Target, a DNA-binding transcriptional regulator (XRE-family HTH domain) from Sediminibacillus: MITVAYQSRDVYFLKTFGSRLRQYRLHQRMTQEELAELAGFSRSYYTEIETGKRNISLLNIRRLAEALDIPVKDLFDFPFE

Starting binder, an antibody Fv given as its heavy and light variable chains: VH: EVQLVESGGGLVQPGGSLRLSCAASEFTDDDNVTSWVRQAPGKGLEWVSVIYDDGSTLYADSVKGRFTISRDSSKNTLYLQMNSLRAEDTAVYYCARTDVKKYKEYWGQGTLVTVSS VL: DIQMTQPPSPLFASVGDRVTITCRASQSIRSRLAWYQQKPGKAPKLLIYKASNLASGVPSRFSGSGSETEFTLTISSLQPDDFATYYCQQYRSITTTFGQGTKVEIK

Folding the sequences together gives this model.
Amino acid sequence: MITVAYQSRDVYFLKTFGSRLRQYRLHQRMTQEELAELAGFSRSYYTEIETGKRNISLLNIRRLAEALDIPVKDLFDFPFE
Amino acid sequence: EVQLVESGGGLVQPGGSLRLSCAASEFTDDDNVTSWVRQAPGKGLEWVSVIYDDGSTLYADSVKGRFTISRDSSKNTLYLQMNSLRAEDTAVYYCARTDVKKYKEYWGQGTLVTVSS
Amino acid sequence: DIQMTQPPSPLFASVGDRVTITCRASQSIRSRLAWYQQKPGKAPKLLIYKASNLASGVPSRFSGSGSETEFTLTISSLQPDDFATYYCQQYRSITTTFGQGTKVEIK
Repeated sequence: MITVAYQSRDVYFLKTFGSRLRQYRLHQRMTQEELAELAGFSRSYYTEIETGKRNISLLNIRRLAEALDIPVKDLFDFPFE
Repeated sequence: EVQLVESGGGLVQPGGSLRLSCAASEFTDDDNVTSWVRQAPGKGLEWVSVIYDDGSTLYADSVKGRFTISRDSSKNTLYLQMNSLRAEDTAVYYCARTDVKKYKEYWGQGTLVTVSS
Repeated sequence: DIQMTQPPSPLFASVGDRVTITCRASQSIRSRLAWYQQKPGKAPKLLIYKASNLASGVPSRFSGSGSETEFTLTISSLQPDDFATYYCQQYRSITTTFGQGTKVEIK
């Protein structure tokens, strides 16, 4: 398996996405364990998403939006180029 | 138990500025959300602003561009800087903290801001 | 924005009454609804979260029900301490909104 090196703007994007995801989770009064379970993820996999350490698939992004019961677009409602 | 104490309210003219403070008795740990909520005299509750434990912030449209929420990491104190104040900003301002892991919410006693000529 | 509508205030009741307060959302919020109690001169107090979950320290005479767009707060036997204003709050959207409040007054 080949690991892709991230540029600084990629790290910024992943961290910003993780922050938005965390905002929705906390806003809806959910623990990391609760949201991970609803989305079908392990807690550690979920935590890496929130902290910007994991680039996830489009389908896993959709699973997160479904677990939060929000439109997928709302997870991207933050400034980026 | 966490105690929240607001301060900094007072009488100010339209166009003026005030800075509100909210001191917490205990350090904020993970999964805590701290907000400002206001209540105009005789009216209902209105959410104003929120800051998350990672420092990210959100604002209600009615205050966006005029109010700034911030936190002093060394003093466990939340601030609300209010600029370009209007008569409709007159309210009791509460700070509130939601502890997601404990399913608890803590509120301060409120501080009154009056915007009047 | 998601609008939250509560019935006209005040609602008159006597100690011992079963009191039901309703709240309607302009669009589905699933179960992302909280109920607050507020007495004059005091901060609001969280009663119910996630539509039906009782917050810590809240008496069991309080209960919540509903989902999607229609929600109720029920006080099974009104006590003197329960005369207050009750607000619903949606937290499905990242910017939350409150209903305008329903005041429960002594009959």

Residues are numbered sequentially along each chain. Every structure here is modelled, and whether a change helps or hurts binding is a computed prediction that no experiment has checked.

The site on the target runs along helical residues Ser19 to Gln28, into the loop Arg29 to Thr31, and takes in Glu34 and the stretch Ala67 to Asp69. It is rich in positive charge (Arg20, Arg22, Arg25, Arg29), with Leu26 as a greasy spot and Asp69 as an acidic one. In the starting model, heavy Asp31, Asp53 and Glu105 form salt bridges with the arginines, heavy Val100 lies against Leu26 and the loop, and light Arg30 and Arg92 pair with Asp69. The starting binder is the first lead.

## Candidate 1: heavy Tyr52 and light Tyr91

True or false: the variant with phenylalanine in place of heavy Tyr52 and phenylalanine in place of light Tyr91 outperforms the current lead in binding the target. Heavy Tyr52, in CDR-H2, packs on target Gln23 and Leu26. Light Tyr91, in CDR-L3, packs on His27, Gln28 and Arg29, and its backbone hydrogen-bonds to His27.

Prediction: False, it is expected to underperform, and the lead is unchanged. Heavy Phe52 now touches Gln23 and His27 but not Leu26. Light Phe91 keeps Gln28 and Arg29 but loses His27, including the backbone bond. Neither missing hydroxyl had a modelled hydrogen bond to the target, so the contacts give no simple reason, and the blame cannot be divided between the two changes.

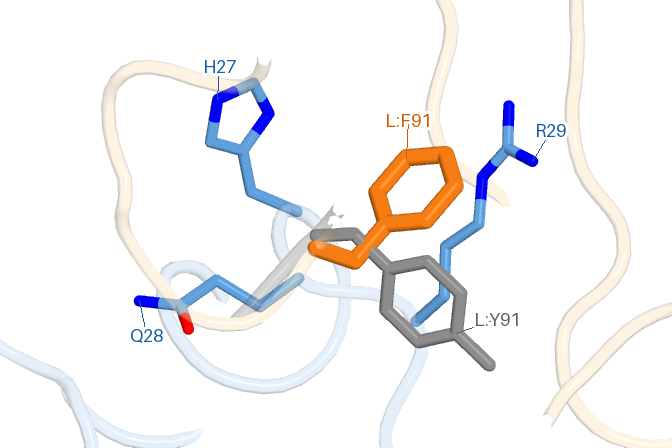
Phenylalanine in place of light Tyr91 near target His27, Gln28 and Arg29, with the old side chain gray, the new one orange, the target's residues blue, and the old binder laid onto the new pose. Each close-up shows one of several predicted models, with close polar atoms joined by dashes; the discussion ignores those that don't recur across predictions.

## Candidate 2: light Thr96

Should serine in place of light Thr96 be considered a gain-of-binding variant? Thr96 sits in CDR-L3 and packs on target His27.

Prediction: No, binding is expected to be neutral, so the lead stays. Ser96 makes only marginal contact with His27. Serine is threonine without a methyl group, and that methyl probably contributes little here.

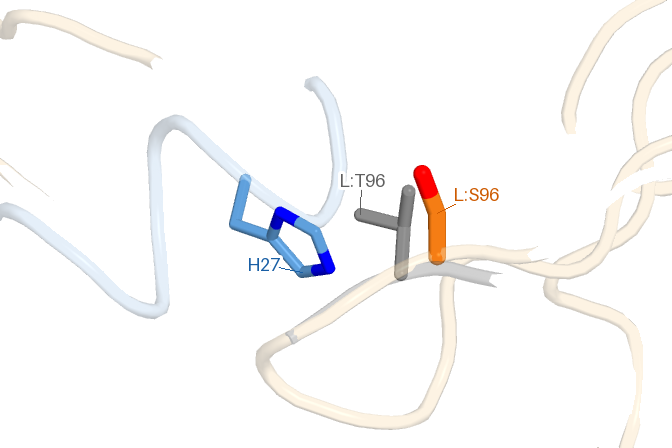
Serine in place of light Thr96, beside target His27.

## Candidate 3: light Arg30 and Ala34

Does putting alanine in place of light Arg30, together with proline in place of light Ala34, do anything to binding at all? Both positions are in CDR-L1. Arg30 packs on target Asp69 and forms a salt bridge with it; Ala34 has only slight contact with Arg29.

Prediction: Yes, it is expected to weaken it, and the lead stands. Ala30 hardly reaches Asp69 and the salt bridge is gone, while Pro34 has the same slight contact as before. The likely reason is that alanine has no charge to offer Asp69, though a share for the proline cannot be excluded.

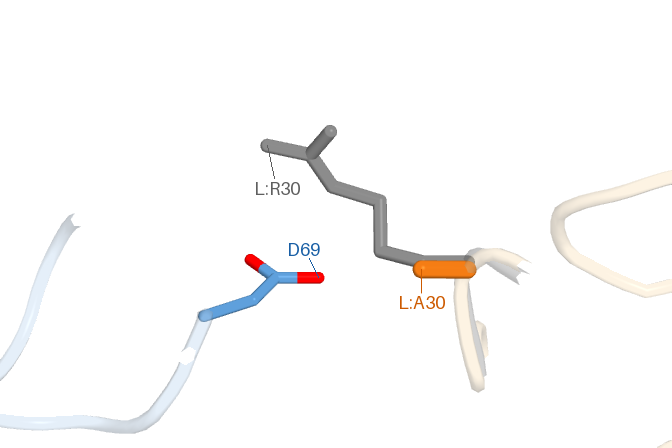
Alanine in place of light Arg30, near target Asp69.

## Candidate 4: heavy Asp54 and Ser56

Does a pair of changes in CDR-H2, asparagine in place of heavy Asp54 and leucine in place of heavy Ser56, disrupt the binder's association with the target? Asp54 hydrogen-bonds to target Ser19, and Ser56 to Gln23.

Prediction: No, association is expected to be promoted, and both changes are carried into the new lead. Asn54 hydrogen-bonds to the backbone of Ser19, and Leu56 swaps its hydrogen bond for packing on Gln23. Nearby, heavy Tyr52 gains packing and a hydrogen bond at His27. Leucine's larger nonpolar surface may help, but the two changes are not separated.

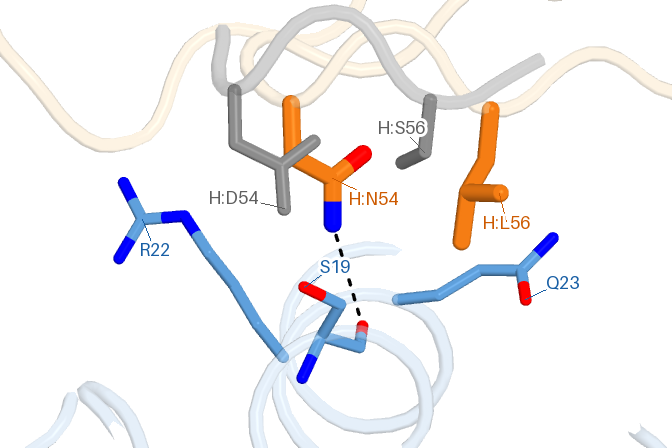
Asparagine in place of heavy Asp54 and leucine in place of heavy Ser56, near target Ser19, Arg22 and Gln23.

## Candidate 5: light Ser31 and Arg92

True or false: the variant with threonine in place of light Ser31 and histidine in place of light Arg92 outperforms the current lead. Ser31, in CDR-L1, has no steady target contact. Arg92, in CDR-L3, forms a salt bridge with target Asp69 and hydrogen-bonds to its backbone.

Prediction: False, the two are expected to tie, and the lead is kept. Thr31 still touches nothing steadily. His92 gives up the salt bridge but packs on Asp69, and its backbone hydrogen-bonds to Gln28. Light Lys50 also gains a salt bridge with Glu34, while light Tyr91 loses its backbone bond to His27. These gains and losses may simply offset one another.

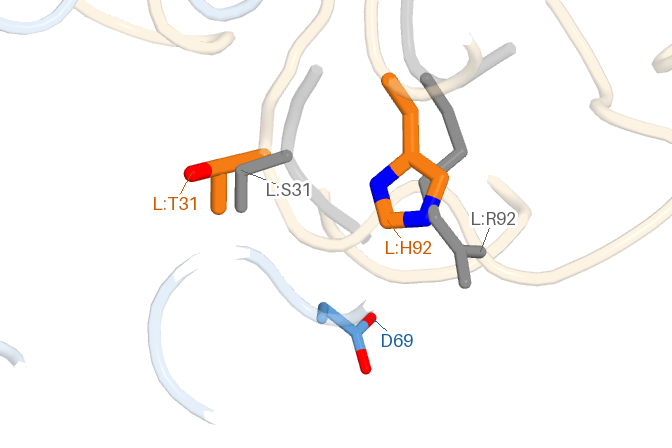
Histidine in place of light Arg92 and threonine in place of light Ser31, near target Asp69.

## Candidate 6: heavy Val33

Should lysine in place of heavy Val33 be considered a gain-of-binding variant? Val33 sits in CDR-H1 and packs on target Leu26. The site already holds many arginines.

Prediction: Yes, it is expected to gain binding, and Lys33 joins the lead. The lysine side chain hydrogen-bonds to the backbone of His27, although its positive charge lies close to that of Arg29. Since this is a single change, the effect belongs to it; the new hydrogen bond plausibly outweighs the repulsion and the lost packing on Leu26.

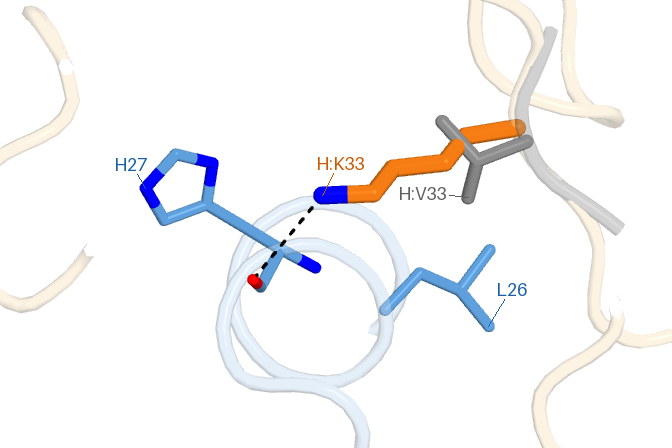
Lysine in place of heavy Val33, near target Leu26 and His27.

## Candidate 7: heavy Lys33 and Asn54

Does leucine in place of heavy Lys33, with tryptophan in place of heavy Asn54, do anything to binding at all? Lys33 hydrogen-bonds to the backbone of target His27. Asn54 hydrogen-bonds to the backbone of Ser19 and packs on Arg22.

Prediction: Yes, it is expected to weaken it, so the lead remains. Leu33 packs on Leu26, and Trp54 spreads over Arg22, Gln23 and Leu26, yet both hydrogen bonds disappear. Tyr52 also lets go of His27. The added greasy contact apparently does not make up for the lost polar ones, though which change costs more is unclear.

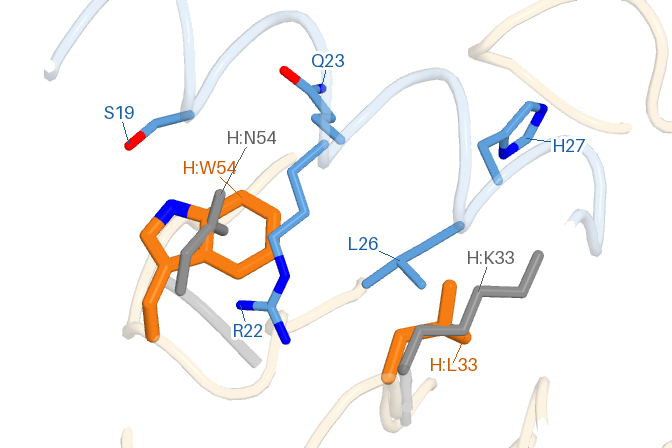
Tryptophan in place of heavy Asn54 and leucine in place of heavy Lys33, near target Ser19, Arg22, Gln23, Leu26 and His27.

## Candidate 8: heavy Val100

Does phenylalanine in place of heavy Val100 disrupt the binder's association with the target? Val100, in CDR-H3, packs on target Leu26, Arg29, Met30 and Thr31.

Prediction: Yes, association is expected to be badly disrupted, and the lead holds. The model no longer places the binder on the target with any certainty, so the new contacts cannot be read. Phenylalanine is much bulkier than valine, and the likeliest explanation is that this spot has no room for it.

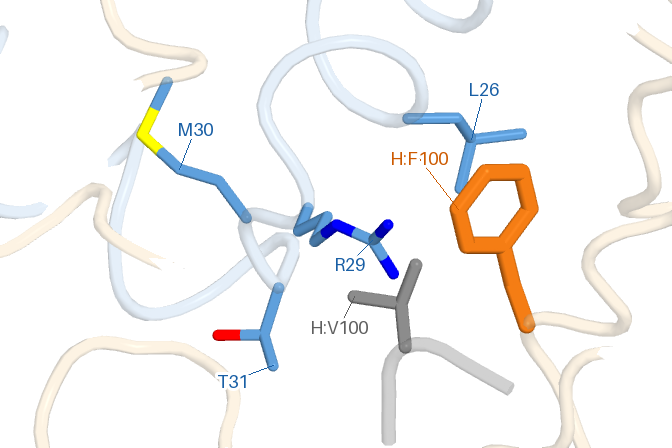
Phenylalanine in place of heavy Val100, near target Leu26, Arg29, Met30 and Thr31.

## Candidate 9: heavy Asn54 and Val100

True or false: the variant with arginine in place of heavy Asn54 and threonine in place of heavy Val100 outperforms the current lead. Asn54 hydrogen-bonds to the backbone of target Ser19 and packs on Arg22; Val100 packs on Leu26, Arg29, Met30 and Thr31.

Prediction: False, it is expected to underperform by a wide margin, leaving the lead in place. The binder moves on the target. Arg54 packs on Gln23 instead, and Thr100 has little more than a graze of Leu26. Heavy Asp31 loses its salt bridge with Arg25, and Lys33 its bond to His27. Threonine is more polar than valine, which may suit Leu26 poorly, and arginine adds positive charge to a positive site; the two effects cannot be told apart.

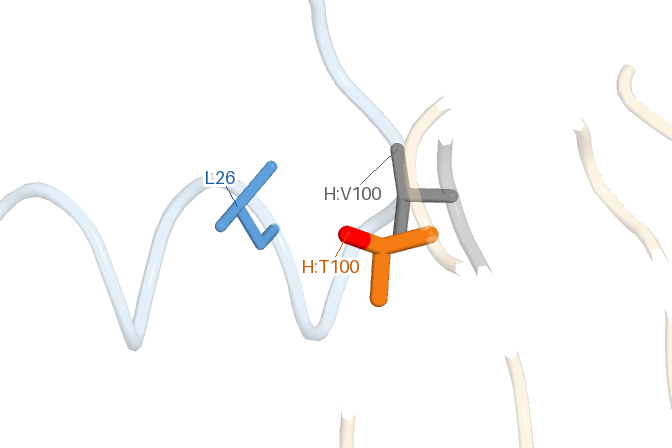
Threonine in place of heavy Val100 near target Leu26, with the old binder laid onto the new pose.

## Candidate 10: light Arg92 and Ile94

Should histidine in place of light Arg92, combined with leucine in place of light Ile94, be considered a gain-of-binding variant? Both residues are in CDR-L3. Arg92 forms a salt bridge with target Asp69, and Ile94 packs on Tyr24.

Prediction: Yes, it is expected to gain binding, and both changes enter the lead. His92 packs on Asp69 and hydrogen-bonds to its side chain and backbone, while its own backbone bonds to Gln28. Leu94 touches His27 as well as Tyr24. The same histidine came out neutral in candidate 5, beside a different partner and in an earlier lead, so leucine may matter, but nothing here isolates it.

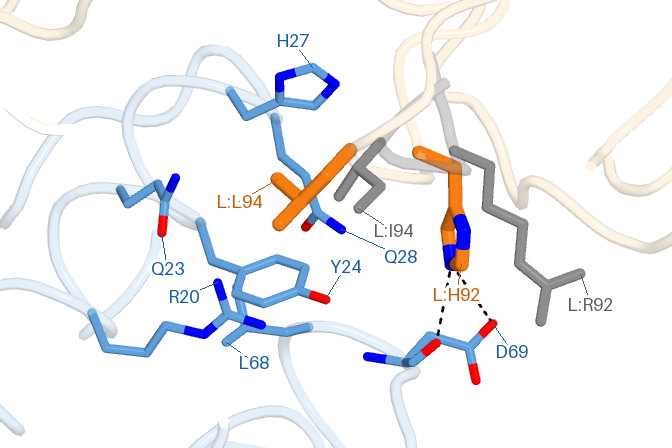
Histidine in place of light Arg92 and leucine in place of light Ile94, near target Arg20, Gln23, Tyr24, His27, Gln28, Leu68 and Asp69.

## Candidate 11: heavy Val100 and light Arg30

Does isoleucine in place of heavy Val100, with lysine in place of light Arg30, do anything to binding at all? Val100 packs on target Leu26, Arg29, Met30 and Thr31; Arg30 packs on Asp69 and forms a salt bridge with it.

Prediction: Not really, it is expected to be neutral, and the lead is retained. Ile100 covers the same four residues. Lys30 still packs on Asp69 without a modelled salt bridge, but light Arg32 now forms one. Both changes preserve character, nonpolar for nonpolar and positive for positive, which probably explains the tie.

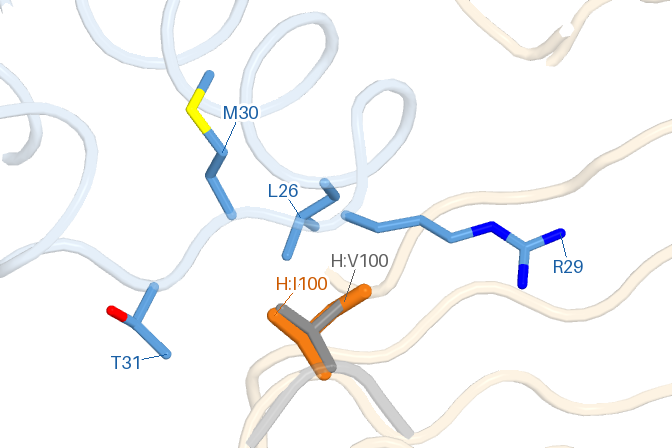
Isoleucine in place of heavy Val100, near target Leu26, Arg29, Met30 and Thr31.

## Candidate 12: light Ser93

Does leucine in place of light Ser93 disrupt the binder's association with the target? Ser93, in CDR-L3, hydrogen-bonds to target His27 through its backbone.

Prediction: No, association is expected to be unaffected, and the lead does not change. The backbone of Leu93 bonds to Gln28 instead, and its side chain packs on Ile70. Light Thr95 takes over a backbone bond to His27, while His92 loses its own to Gln28. The contacts are reshuffled, with no evident net gain.

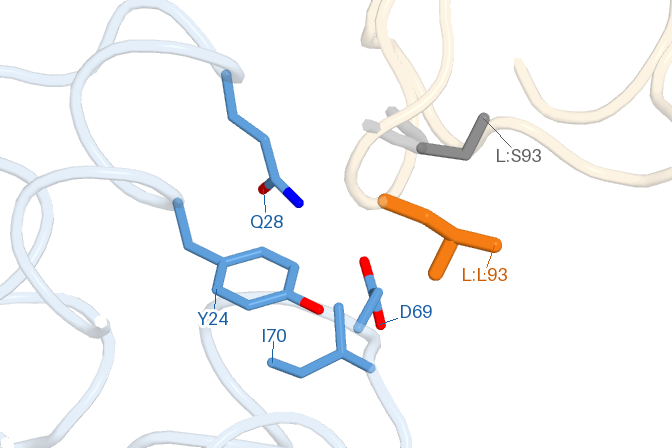
Leucine in place of light Ser93, near target Tyr24, Gln28, Asp69 and Ile70.

## Candidate 13: heavy Asn32 and light Asn53

True or false: the variant with tyrosine in place of heavy Asn32 and serine in place of light Asn53 outperforms the current lead. Asn32, in CDR-H1, has minimal contact with target Leu26; Asn53, in CDR-L2, has no steady contact.

Prediction: False, the two are expected to tie, and the lead carries on. Tyr32 gets no closer to Leu26 in any useful way, and Ser53 still touches nothing steadily. Light Lys50 gains a salt bridge with Glu34, without visible benefit. Positions this far from the target probably have little direct influence.

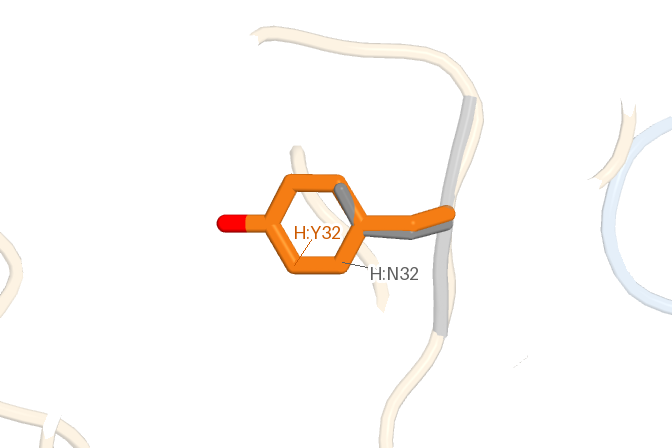
Tyrosine in place of heavy Asn32, with no target residue close enough to be drawn.

## Candidate 14: heavy Asp53 and Leu56

Should isoleucine in place of heavy Asp53, with phenylalanine in place of heavy Leu56, be considered a gain-of-binding variant? Both are in CDR-H2. Asp53 forms a salt bridge with target Arg22; Leu56 packs on Ser19 and Gln23.

Prediction: No, it is expected to lose binding, and the lead survives. Ile53 only skims Arg22 and Leu26, while Phe56 adds Arg20 to the residues leucine touched. Asn54 also stops packing on Arg22. The likely cost is the negative charge facing Arg22, though phenylalanine's part is not isolated.

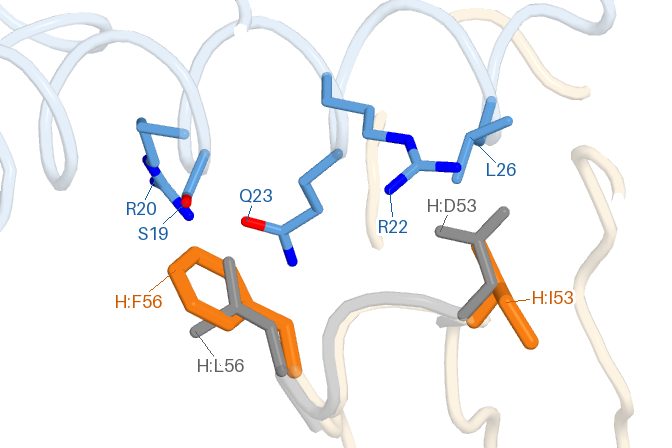
Phenylalanine in place of heavy Leu56 and isoleucine in place of heavy Asp53, near target Ser19, Arg20, Arg22, Gln23 and Leu26.

## Candidate 15: heavy Leu56 and Tyr103

Does phenylalanine in place of heavy Leu56, with leucine in place of heavy Tyr103, do anything to binding at all? Leu56 packs on target Ser19 and Gln23. Tyr103, in CDR-H3, packs on Glu34 and hydrogen-bonds to it.

Prediction: Yes, it is expected to weaken it greatly, and the lead is untouched. Phe56 keeps only Gln23, and Leu103 has no steady target contact. Light Gln89 also loses its hydrogen bond to Arg29. Leucine's side chain cannot hydrogen-bond to Glu34, a likely part of the loss, but the changes came together.

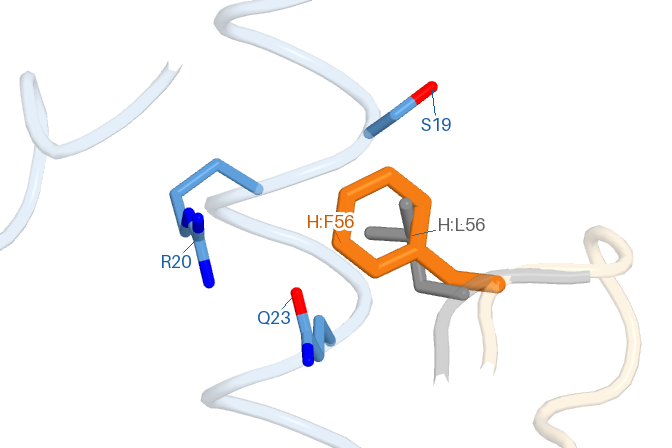
Phenylalanine in place of heavy Leu56, near target Ser19, Arg20 and Gln23.

## Candidate 16: heavy Tyr103 and light Ser93

Does tryptophan in place of heavy Tyr103, with threonine in place of light Ser93, disrupt the binder's association with the target? Tyr103 packs on target Glu34 and hydrogen-bonds to it; the backbone of Ser93 hydrogen-bonds to His27.

Prediction: Yes, association is expected to be disrupted, so the lead is not replaced. Trp103 packs on Arg29 and no longer holds Glu34, whereas Thr93 keeps the backbone bond to His27. That points to the lost Glu34 contact as the likelier cause, without proving it.

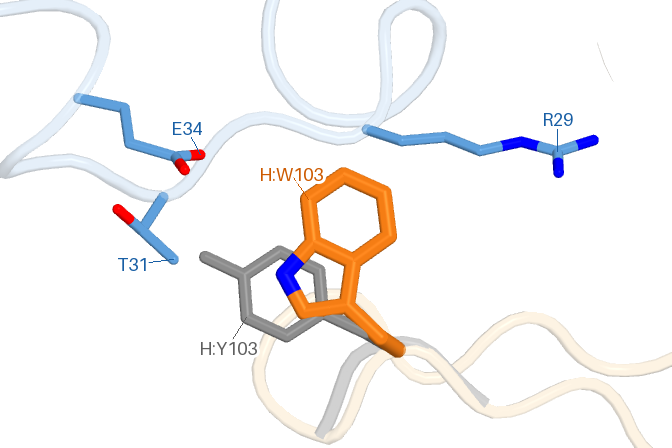
Tryptophan in place of heavy Tyr103, near target Arg29, Thr31 and Glu34.

## The overall best

The best design is the lead formed at candidate 10. It carries heavy Lys33, Asn54 and Leu56 and light His92 and Leu94, and is predicted to bind far better than the starting binder.

Final binder, heavy and light variable chains: VH: EVQLVESGGGLVQPGGSLRLSCAASEFTDDDNKTSWVRQAPGKGLEWVSVIYDNGLTLYADSVKGRFTISRDSSKNTLYLQMNSLRAEDTAVYYCARTDVKKYKEYWGQGTLVTVSS VL: DIQMTQPPSPLFASVGDRVTITCRASQSIRSRLAWYQQKPGKAPKLLIYKASNLASGVPSRFSGSGSETEFTLTISSLQPDDFATYYCQQYHSLTTTFGQGTKVEIK

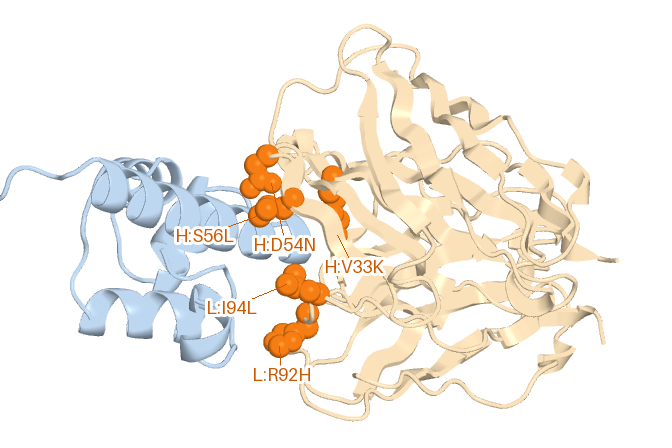
The whole final complex, with the target pale blue, the binder pale orange, and the side chains that differ from the start as orange spheres.

## What this target wants from a binder

The predictions favor acidic side chains facing the arginines. Heavy Asp31 and Glu105 play this part in the final model but were never varied; heavy Asp53 was, and losing it coincided with weaker predicted binding. Opposite Asp69, light position 30 appears to want a positive charge: lysine is tolerated, alanine seemingly not. Light position 92 accepts histidine, which can still hydrogen-bond there.

Heavy position 100 favors a compact nonpolar side chain, valine or isoleucine. Phenylalanine should be avoided, and threonine is suspect. Heavy position 33 favors lysine, which reaches the backbone of His27, over valine and probably over leucine. At heavy position 54, asparagine sits in the best design, while tryptophan and arginine appeared only in weaker pairs. At heavy position 56, leucine is the safer choice over phenylalanine, again judged only from pairs. Heavy position 103 favors tyrosine, which holds Glu34; neither leucine nor tryptophan kept that contact. Keeping the tyrosines at heavy 52 and light 91 is also prudent, though only their joint loss was examined.

Light positions 93 and 96 look forgiving, so they offer less to gain. Above all, the predictions warn against trading a polar or charged contact for greasy bulk.